# Side-chain changes in an antibody Fv against an anti-sigma factor antagonist

Target, an anti-sigma factor antagonist from Actinomycetes: MIFRVLSGTSPARPGEVPVVQVTGELDFHNAARLREALVAIHVDSGKGLVLDLSELTYCDSTGITVLIGVHQRAEAAGGRLVLAAMNTELSRTFAMIGLDQIFSTEPSVEGAVERLESAG

Starting antibody Fv: VH: QVQLVESGGGVVQPGGSLRLSCAASGFTFSHIFMHWVRQVPGKGLEWVAIIAPDGDFKYYADSVQGRFTISRDNSKKTLFLRMNSLRAEDTAVYYCAKTGDQPFYLAYWGQGTLVTVSS VL: DIQMTQSPSTLSASVGDRVTITCRASQGISNDLAWYQQKPGKAPKLLIYKASSLQSGVPSRFSGSGSGTEFTLTITSLQPEDFATYYCQQLNRGFTFGQGTKVEIK

Backbone model:
């Protein structure tokens, strides 16, 4: 399994920011699974979503394309996406092609949640 | 066998517009970031633009931002560069390019198409 | 902006010579560096990726070294087909080429 929900996506706790952890490899073999999993997670209008990337071990150009698609779907749904805890290699790739100007990123999950809670 | 074939180059006046095409074959076009790179005749290389596989993310060199638009038609396996407000310094051979196995390292290039901007 | 400066701009050499070309980045770029070869009228050919990794199909007489701000391309025994222009390219932030080094027959 390349992902799991860690907090906040259940209607049992309205107002909590959902955190989805992505683990292992994100590439053309498993890209559709992440897309499908994120469809199943409701992002309320005006709420945000945190992708916890701390356990992501590999991400190629197809994996990056999936992350771009997730961002665009979150924006279309009226939600905001924050990427948390990207490793150094993925952060360098984002900077390389200017994705750091498009995505909201935080070095930690805690910081990502705080950003979304403070923005309202 | 990977092939990239540029077309659409020509002579245009300053302030004019031109659209370049790059026909691609021999790989899954819809899975690959595509690039434009240019070279002033007798001079060095300058990266111009990149587009994501689904066409929704684009990034440009500062020298062309706001004037050039990269786009793609995945059903026709074709990459495009629309160039507006052309300047003399845009005179160059324009290459389309793509990566091999290593992301963003340009292992495959077309043979280029010449754009001349002259008054 | 990361600027890339190659030296020398032109280099005269004979077949069999060891040739060294240098590339300097204006700031640290880790190993995010490529080397390309270009012959007149042809598109560039990728030689080296990640500063030191040899692209498939490139002869082993080519090697790359360096990290951070200083990089070298070495040809250990120059062949007739190696007379060309060589470019470095950084990809740490954006994509910037050096101005090129022309290797000419002495």
């Amino acid at each position: 399994m390349i992902f799991r929900v860690l907090s906040g996506t259940s209607p049992a706790r309205p107002g909590e920011v959902p955190v989805v952890q992505v683990t292992g490899e994100l590439d053309f073999h498993n890209a559709a699974r992440l897309r499908e999993a994120l469809v199943a997670i409701h992002v309320d209008s005006g709420k945000g979503l945190v992708l916890d990337l701390s356990e992501l071990t590999y991400c190629d150009s197809t994996g990056i394309t999936v992350l771009i698609g997730v961002h665009q779907r979150a924006e279309a749904a009226g939600g905001r996406l924050v990427l948390a805890a990207m490793n150094t290699e993925l952060s360098r790739t984002f900077a390389m092609i200017g994705l750091d100007q498009i995505f909201s990123t935080e070095p930690s999950v805690e910081g990502a949640v705080e950003r979304l809670e403070s923005a309202g | 066998q990977v092939q990239l074939v540029e077309s659409g180059g020509g002579v245009v006046q300053p302030g004019g517009s031109l659209r370049l095409s790059c026909a691609a074959s021999g790989f899954t076009f819809s899975h690959i970031f595509m690039h434009w790179v240019r070279q002033v005749p007798g001079k060095g290389l300058e990266w111009v633009a990149i587009i994501a596989p689904d066409g929704d993310f684009k990034y440009y060199a500062d020298s062309v931002q706001g004037r050039f638009t990269i786009s793609r038609d995945n059903s026709k396996k074709t990459l495009f560069l629309r160039m507006n407000s052309l300047r003399a310094e845009d005179t160059a051979v324009y290459y389309c390019a793509k990566t091999g196995d290593q992301p963003f390292y340009l292992a495959y290039w077309g043979q280029g198409t010449l754009v001349t901007v002259s008054s | 902006d990361i600027q890339m400066t190659q030296s020398p701009s032109t280099l005269s050499a004979s077949v069999g010579d060891r040739v060294t070309i240098t590339c300097r980045a204006s700031q640290g770029i880790s190993n995010d560096l490529a080397w390309y070869q270009q012959k007149p009228g042809k598109a560039p050919k990728l030689l080296i990726y990640k500063a030191s990794s040899l692209q498939s199909g490139v002869p082993s007489r080519f090697s790359g070294s360096g990290s951070g701000t200083e990089f070298t391309l070495t040809i250990t025994s120059l062949q007739p087909e190696d007379f060309a222009t060589y470019y470095c390219q950084q990809l740490n932030r954006g994509f910037t080429f050096g101005q090129g080094t022309k290797v000419e027959i002495k």

The site is mostly helical. Target I64, I68, M96, I97, L99 and I102 form a hydrophobic patch, accompanied by polar S61 and T65 and charged R92 and D100. The heavy chain covers much of the patch with aromatic rings, while the light chain meets target M96, I97 and the charged residues.

All structures and outcomes here come from computation, not experiment. Numbering is sequential along each chain, and each mutant is made from and compared with the best design so far, the incumbent.

## Light-chain S30D

Q: Does light-chain S30D improve predicted binding over the incumbent?

A: No, predicted binding is on a par, and the starting design stays. Light-chain S30, in CDR-L1, hydrogen-bonds to target R92, whereas aspartate only grazes it. Nearby, light-chain D32 gains contact with target M96. Since D32 already forms a salt bridge with R92, another negative charge may have little to add.

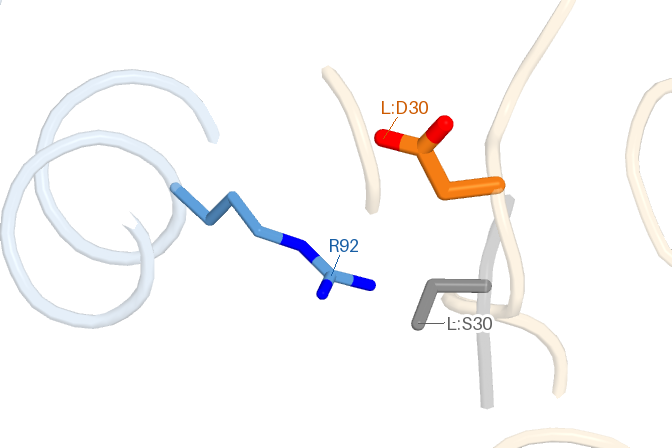
Light-chain S30D beside target R92, with the old side chain gray, the new one orange and the target's residues blue. Dashes in these pictures mark polar contacts in a single prediction; some don't hold up in repeat predictions, and the text doesn't count them.

## Heavy-chain D54A

Q: Is the heavy-chain D54A mutant a weaker or stronger partner for the target?

A: Far stronger, by prediction, and it becomes the incumbent. Heavy-chain D54, in CDR-H2, rests against target T65, which alanine hardly reaches. Meanwhile, heavy-chain D56 gains packing against target I68 and a backbone hydrogen bond to target Q72. Removing the carboxylate may spare the cost of partly burying a charge and let the loop settle more favorably.

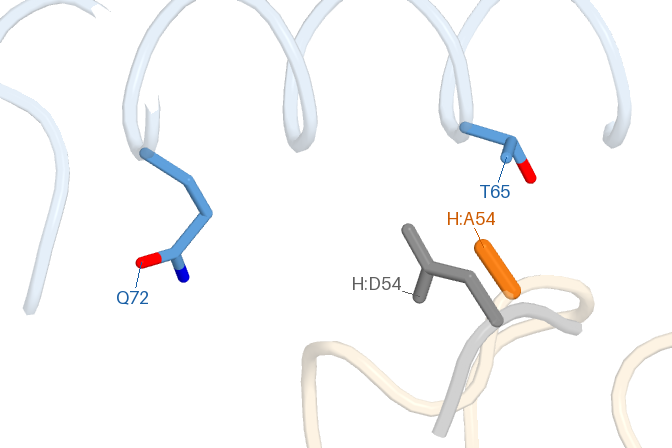
Heavy-chain D54A with target T65 and Q72.

## Heavy-chain F57Q

Q: Is the heavy-chain F57Q mutant expected to bind less or more avidly than the incumbent?

A: Far less avidly, in the prediction. Heavy-chain F57, in CDR-H2, lies against target I68, I97, L99 and I102. With glutamine, no reliable binding arrangement emerges, so its contacts are unknown. A flexible polar amide is probably a poor substitute for a broad aromatic ring among these hydrophobic side chains.

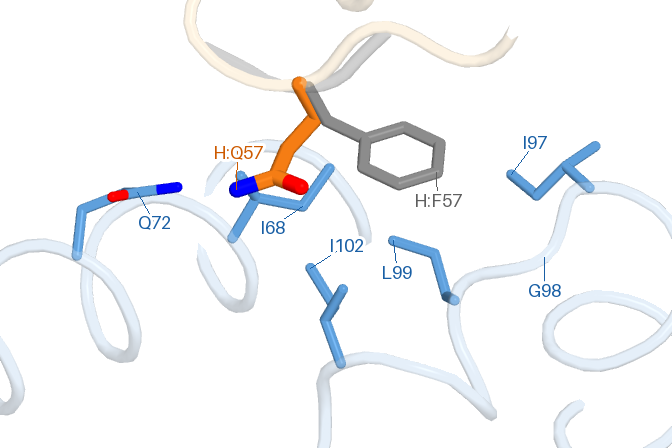
Heavy-chain F57Q laid onto the earlier design's pose, with target I68, I97, L99 and I102.

## Heavy-chain P53H

Q: Does heavy-chain P53H strengthen the antibody's hold on the target?

A: No, modelled binding gets much weaker. Heavy-chain P53, in CDR-H2, sits against target T65, but the histidine mutant cannot be placed with confidence. Proline is compact and restricts the backbone, so the change may both crowd the helix and loosen the loop.

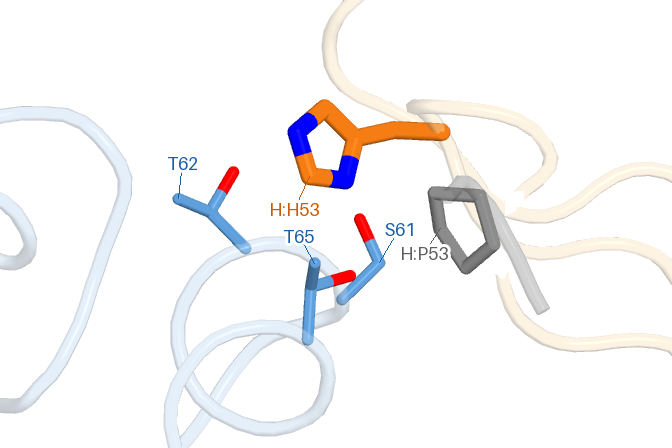
Heavy-chain P53H with target S61, T62 and T65.

## Heavy-chain P53M

Q: Is binding lost with heavy-chain P53M?

A: Yes, predicted binding declines sharply. The proline's contact with target T65 gives way to an uncertain complex. Methionine is nonpolar and flexible yet fares poorly too, suggesting that size or loop shape matters more than histidine's polarity.

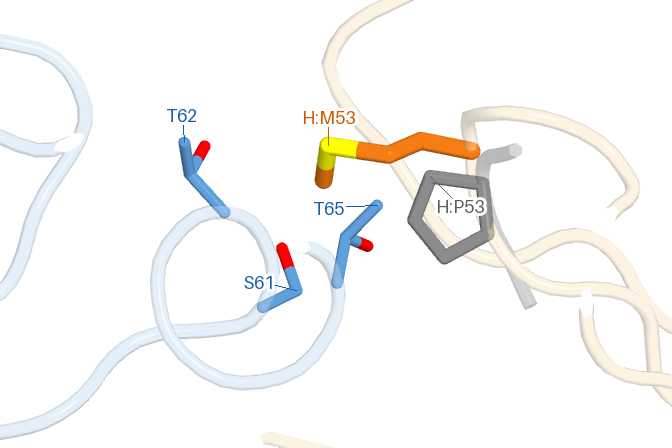
Heavy-chain P53M with target S61, T62 and T65.

## Heavy-chain A52P

Q: Compared with the incumbent, does the heavy-chain A52P mutant have improved binding?

A: No, computed binding declines steeply. Heavy-chain A52, in CDR-H2, only brushes target I68, and the mutant has no dependable placement. So slight a contact does not explain the loss. Proline may distort the loop by removing a backbone NH and constraining its angles.

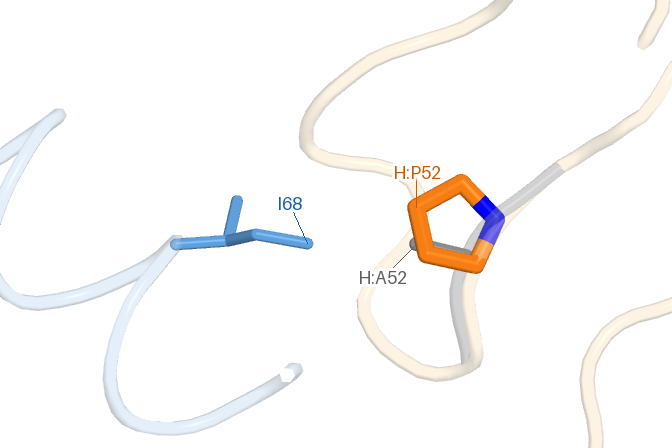
Heavy-chain A52P laid onto the earlier design's pose, with target I68.

## Heavy-chain H31F

Q: Does heavy-chain H31F make a weaker or stronger partner?

A: Weaker, it appears from the prediction. Heavy-chain H31, in CDR-H1, contacts target F28 and T62. Phenylalanine keeps F28 but loses T62. Histidine's polar ring may better suit a spot shared by an aromatic neighbor and a hydroxyl-bearing one.

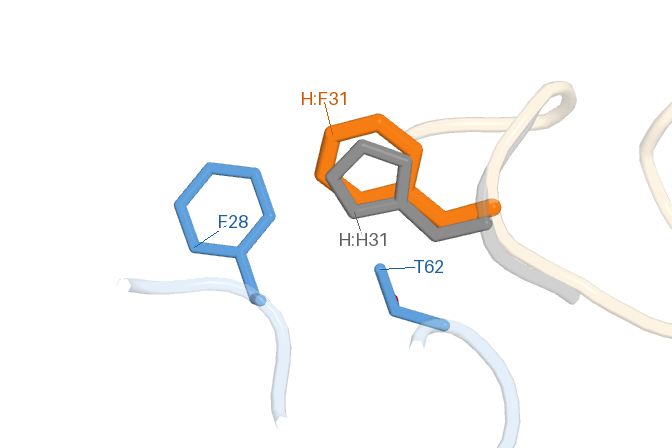
Heavy-chain H31F with target F28 and T62.

## Heavy-chain Y59F

Q: Does the heavy-chain Y59F mutant bind less or more avidly than the incumbent?

A: About equally avidly, as modelled, so the change is not kept. Heavy-chain Y59, in CDR-H2, leans on target I97. Phenylalanine preserves that contact and also touches target G98. The ring seems to do the work here, with the hydroxyl contributing little.

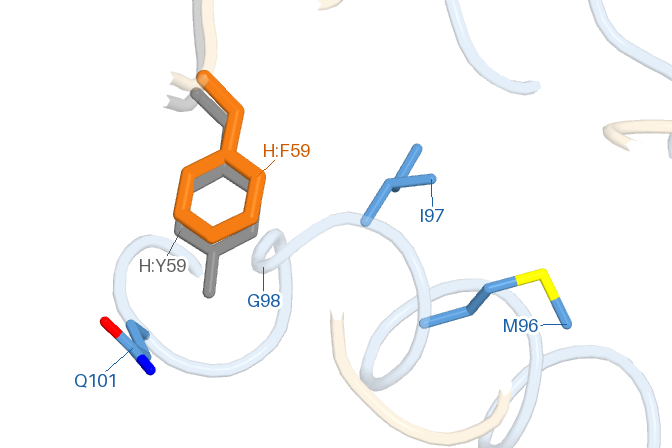
Heavy-chain Y59F with target M96, I97, G98 and Q101.

## Heavy-chain A52W

Q: Does heavy-chain A52W tighten the antibody's grip?

A: No, predicted binding gets far weaker. Alanine's glancing contact with target I68 is replaced by no trustworthy arrangement at all. Tryptophan is probably too bulky. Together with the proline result, this suggests that the position needs a small residue with an ordinary backbone.

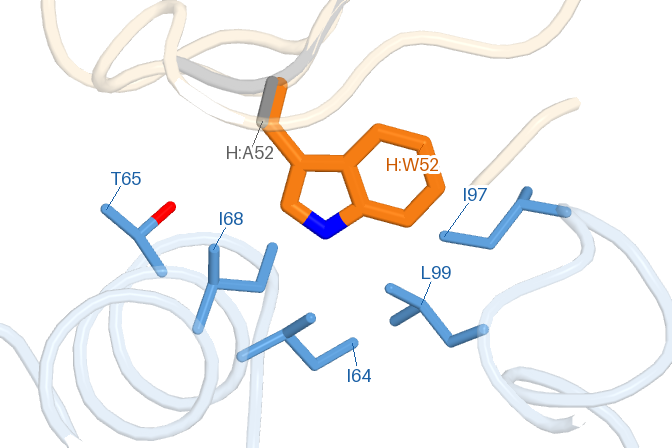
Heavy-chain A52W laid onto the earlier design's pose, with target I64, T65, I68, I97 and L99.

## Light-chain R93K

Q: Is binding lost with light-chain R93K?

A: Yes, computed binding falls greatly. Light-chain R93, in CDR-L3, packs against target A95 and forms a salt bridge with target D100. Lysine loses the bridge and merely skims target A95, M96 and Q101. The charge is unchanged, so arginine's longer reach and flat guanidinium group probably matter.

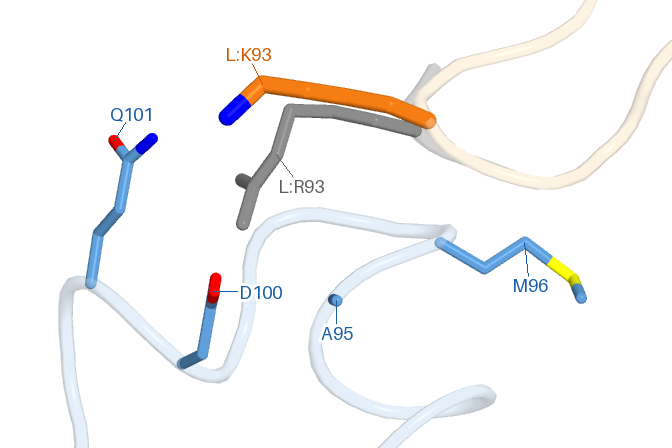
Light-chain R93K with target A95, M96, D100 and Q101.

## Heavy-chain P53F

Q: Does heavy-chain P53F improve binding relative to the incumbent?

A: No, predicted binding is far worse. Proline fits against target T65, while phenylalanine leaves the complex unresolved. Histidine, methionine and phenylalanine all add bulk and all remove proline's constraint, so these mutants cannot separate the two explanations.

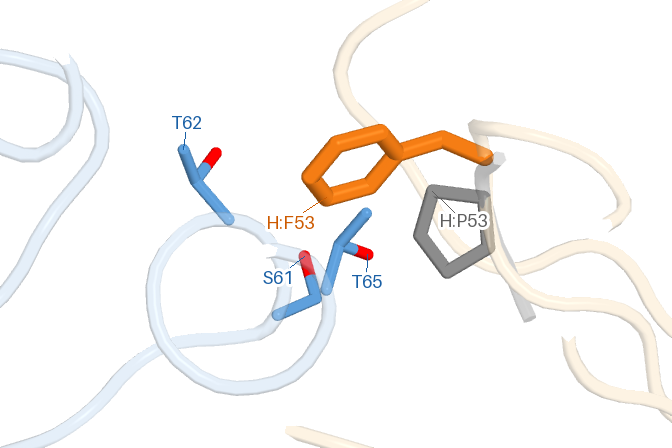
Heavy-chain P53F with target S61, T62 and T65.

## Light-chain G94D

Q: Is the light-chain G94D mutant a weaker or stronger partner?

A: Much weaker, as computed. Light-chain G94, in CDR-L3, makes a backbone-to-backbone hydrogen bond with target M96, and the mutant yields no convincing bound structure. Such a close approach may leave no room for a charged side chain, or may need backbone angles that favor glycine.

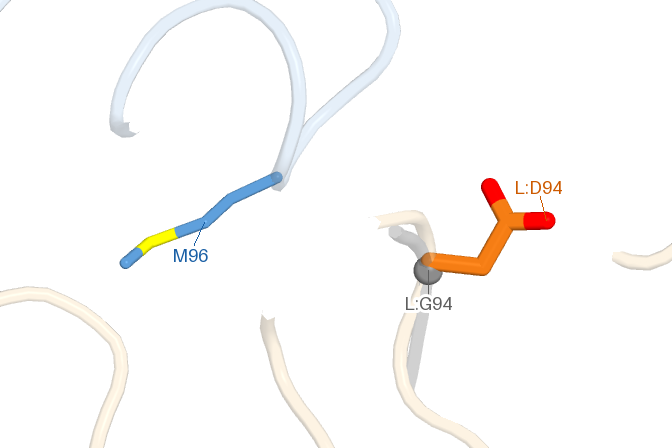
Light-chain G94D with target M96.

## Heavy-chain F33Q

Q: Does the heavy-chain F33Q mutant bind the target less or more avidly?

A: Far less avidly, by prediction. In the incumbent, heavy-chain F33 of CDR-H1 presses against target S61, I64 and I97. Where the mutant would sit is unclear. The ring spans both helical stretches of the site, and glutamine probably cannot replace its nonpolar surface.

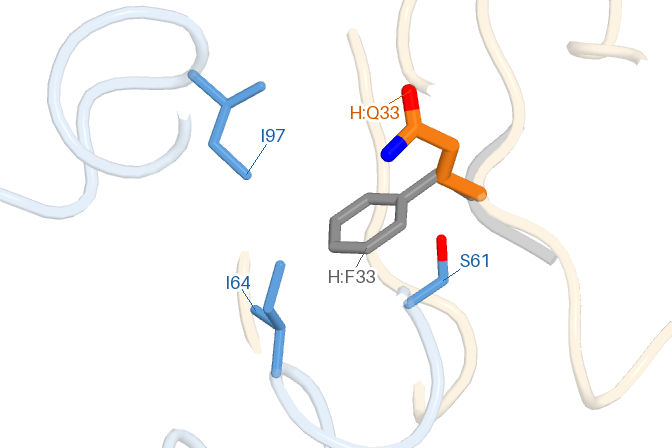
Heavy-chain F33Q laid onto the earlier design's pose, with target S61, I64 and I97.

## Light-chain F95Y

Q: Does light-chain F95Y strengthen the hold on the target?

A: No, modelled binding gets much weaker. Light-chain F95, in CDR-L3, nestles against target M96 and I97, but the tyrosine mutant cannot be positioned reliably. The only addition is a hydroxyl, which may clash or be buried without a hydrogen-bond partner.

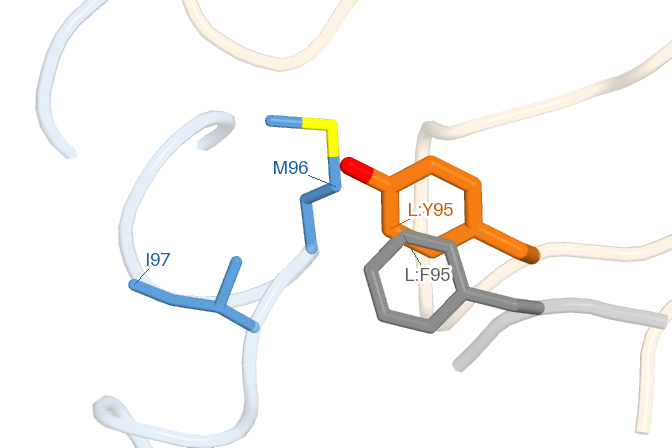
Light-chain F95Y with target M96 and I97.

## Heavy-chain F57Y

Q: Is binding lost with heavy-chain F57Y?

A: No, predicted binding improves, and this mutant becomes the incumbent. Tyrosine keeps the ring's contacts with target I68, I97, L99 and I102 and adds hydrogen bonding to the backbone of target I97 and G98. Heavy-chain D56 loses its packing against target I68, and heavy-chain F104 and light-chain F95 lose theirs against target M96. The hydroxyl's new partners apparently outweigh those losses.

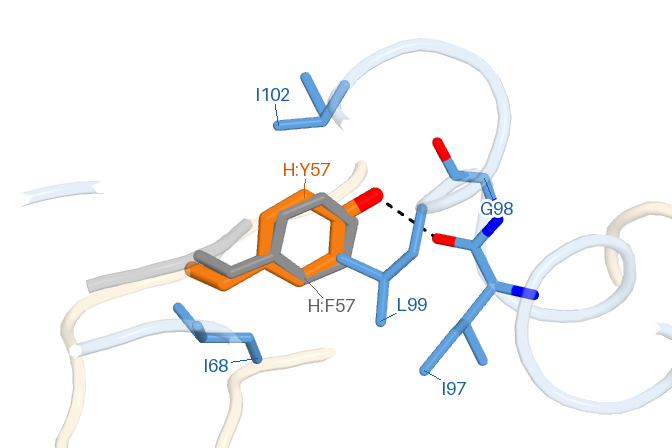
Heavy-chain F57Y with target I68, I97, G98, L99 and I102.

## Heavy-chain D54A/F57Y

The best design overall carries heavy-chain D54A/F57Y. It is predicted to bind far better than the start, with moderate confidence in its modelled interface.

Final sequence: VH: QVQLVESGGGVVQPGGSLRLSCAASGFTFSHIFMHWVRQVPGKGLEWVAIIAPAGDYKYYADSVQGRFTISRDNSKKTLFLRMNSLRAEDTAVYYCAKTGDQPFYLAYWGQGTLVTVSS VL: DIQMTQSPSTLSASVGDRVTITCRASQGISNDLAWYQQKPGKAPKLLIYKASSLQSGVPSRFSGSGSGTEFTLTITSLQPEDFATYYCQQLNRGFTFGQGTKVEIK

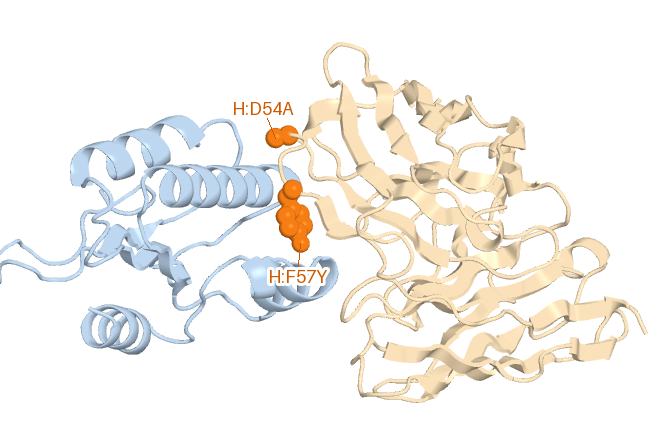
The whole final complex, with the target pale blue, the antibody pale orange and the heavy-chain D54A/F57Y side chains as orange spheres.

## What this target wants from a binder

The predictions favor aromatic rings around target I97, at heavy-chain 33, 57 and 59 and light-chain 95. Whether a hydroxyl belongs depends on its surroundings: it helps at heavy-chain 57, where it reaches the target backbone, makes little difference at heavy-chain 59, and is strongly disfavored at light-chain 95. Heavy-chain F104 and light-chain L91 also cover the patch, though neither is varied here.

Among the polar contacts, the predictions favor arginine at light-chain 93 for target D100, glycine at light-chain 94 for the backbone of target M96, and histidine over phenylalanine at heavy-chain 31. Light-chain N31 and D32 engage target R92, and another acid at light-chain 30 brings no predicted gain.

In CDR-H2, the predictions favor compact heavy-chain A52, P53 and A54. They argue against bulk at heavy-chain 52 or 53, proline at 52, aspartate at 54, glutamine in place of the rings at heavy-chain 33 and 57, and lysine as a stand-in for light-chain R93.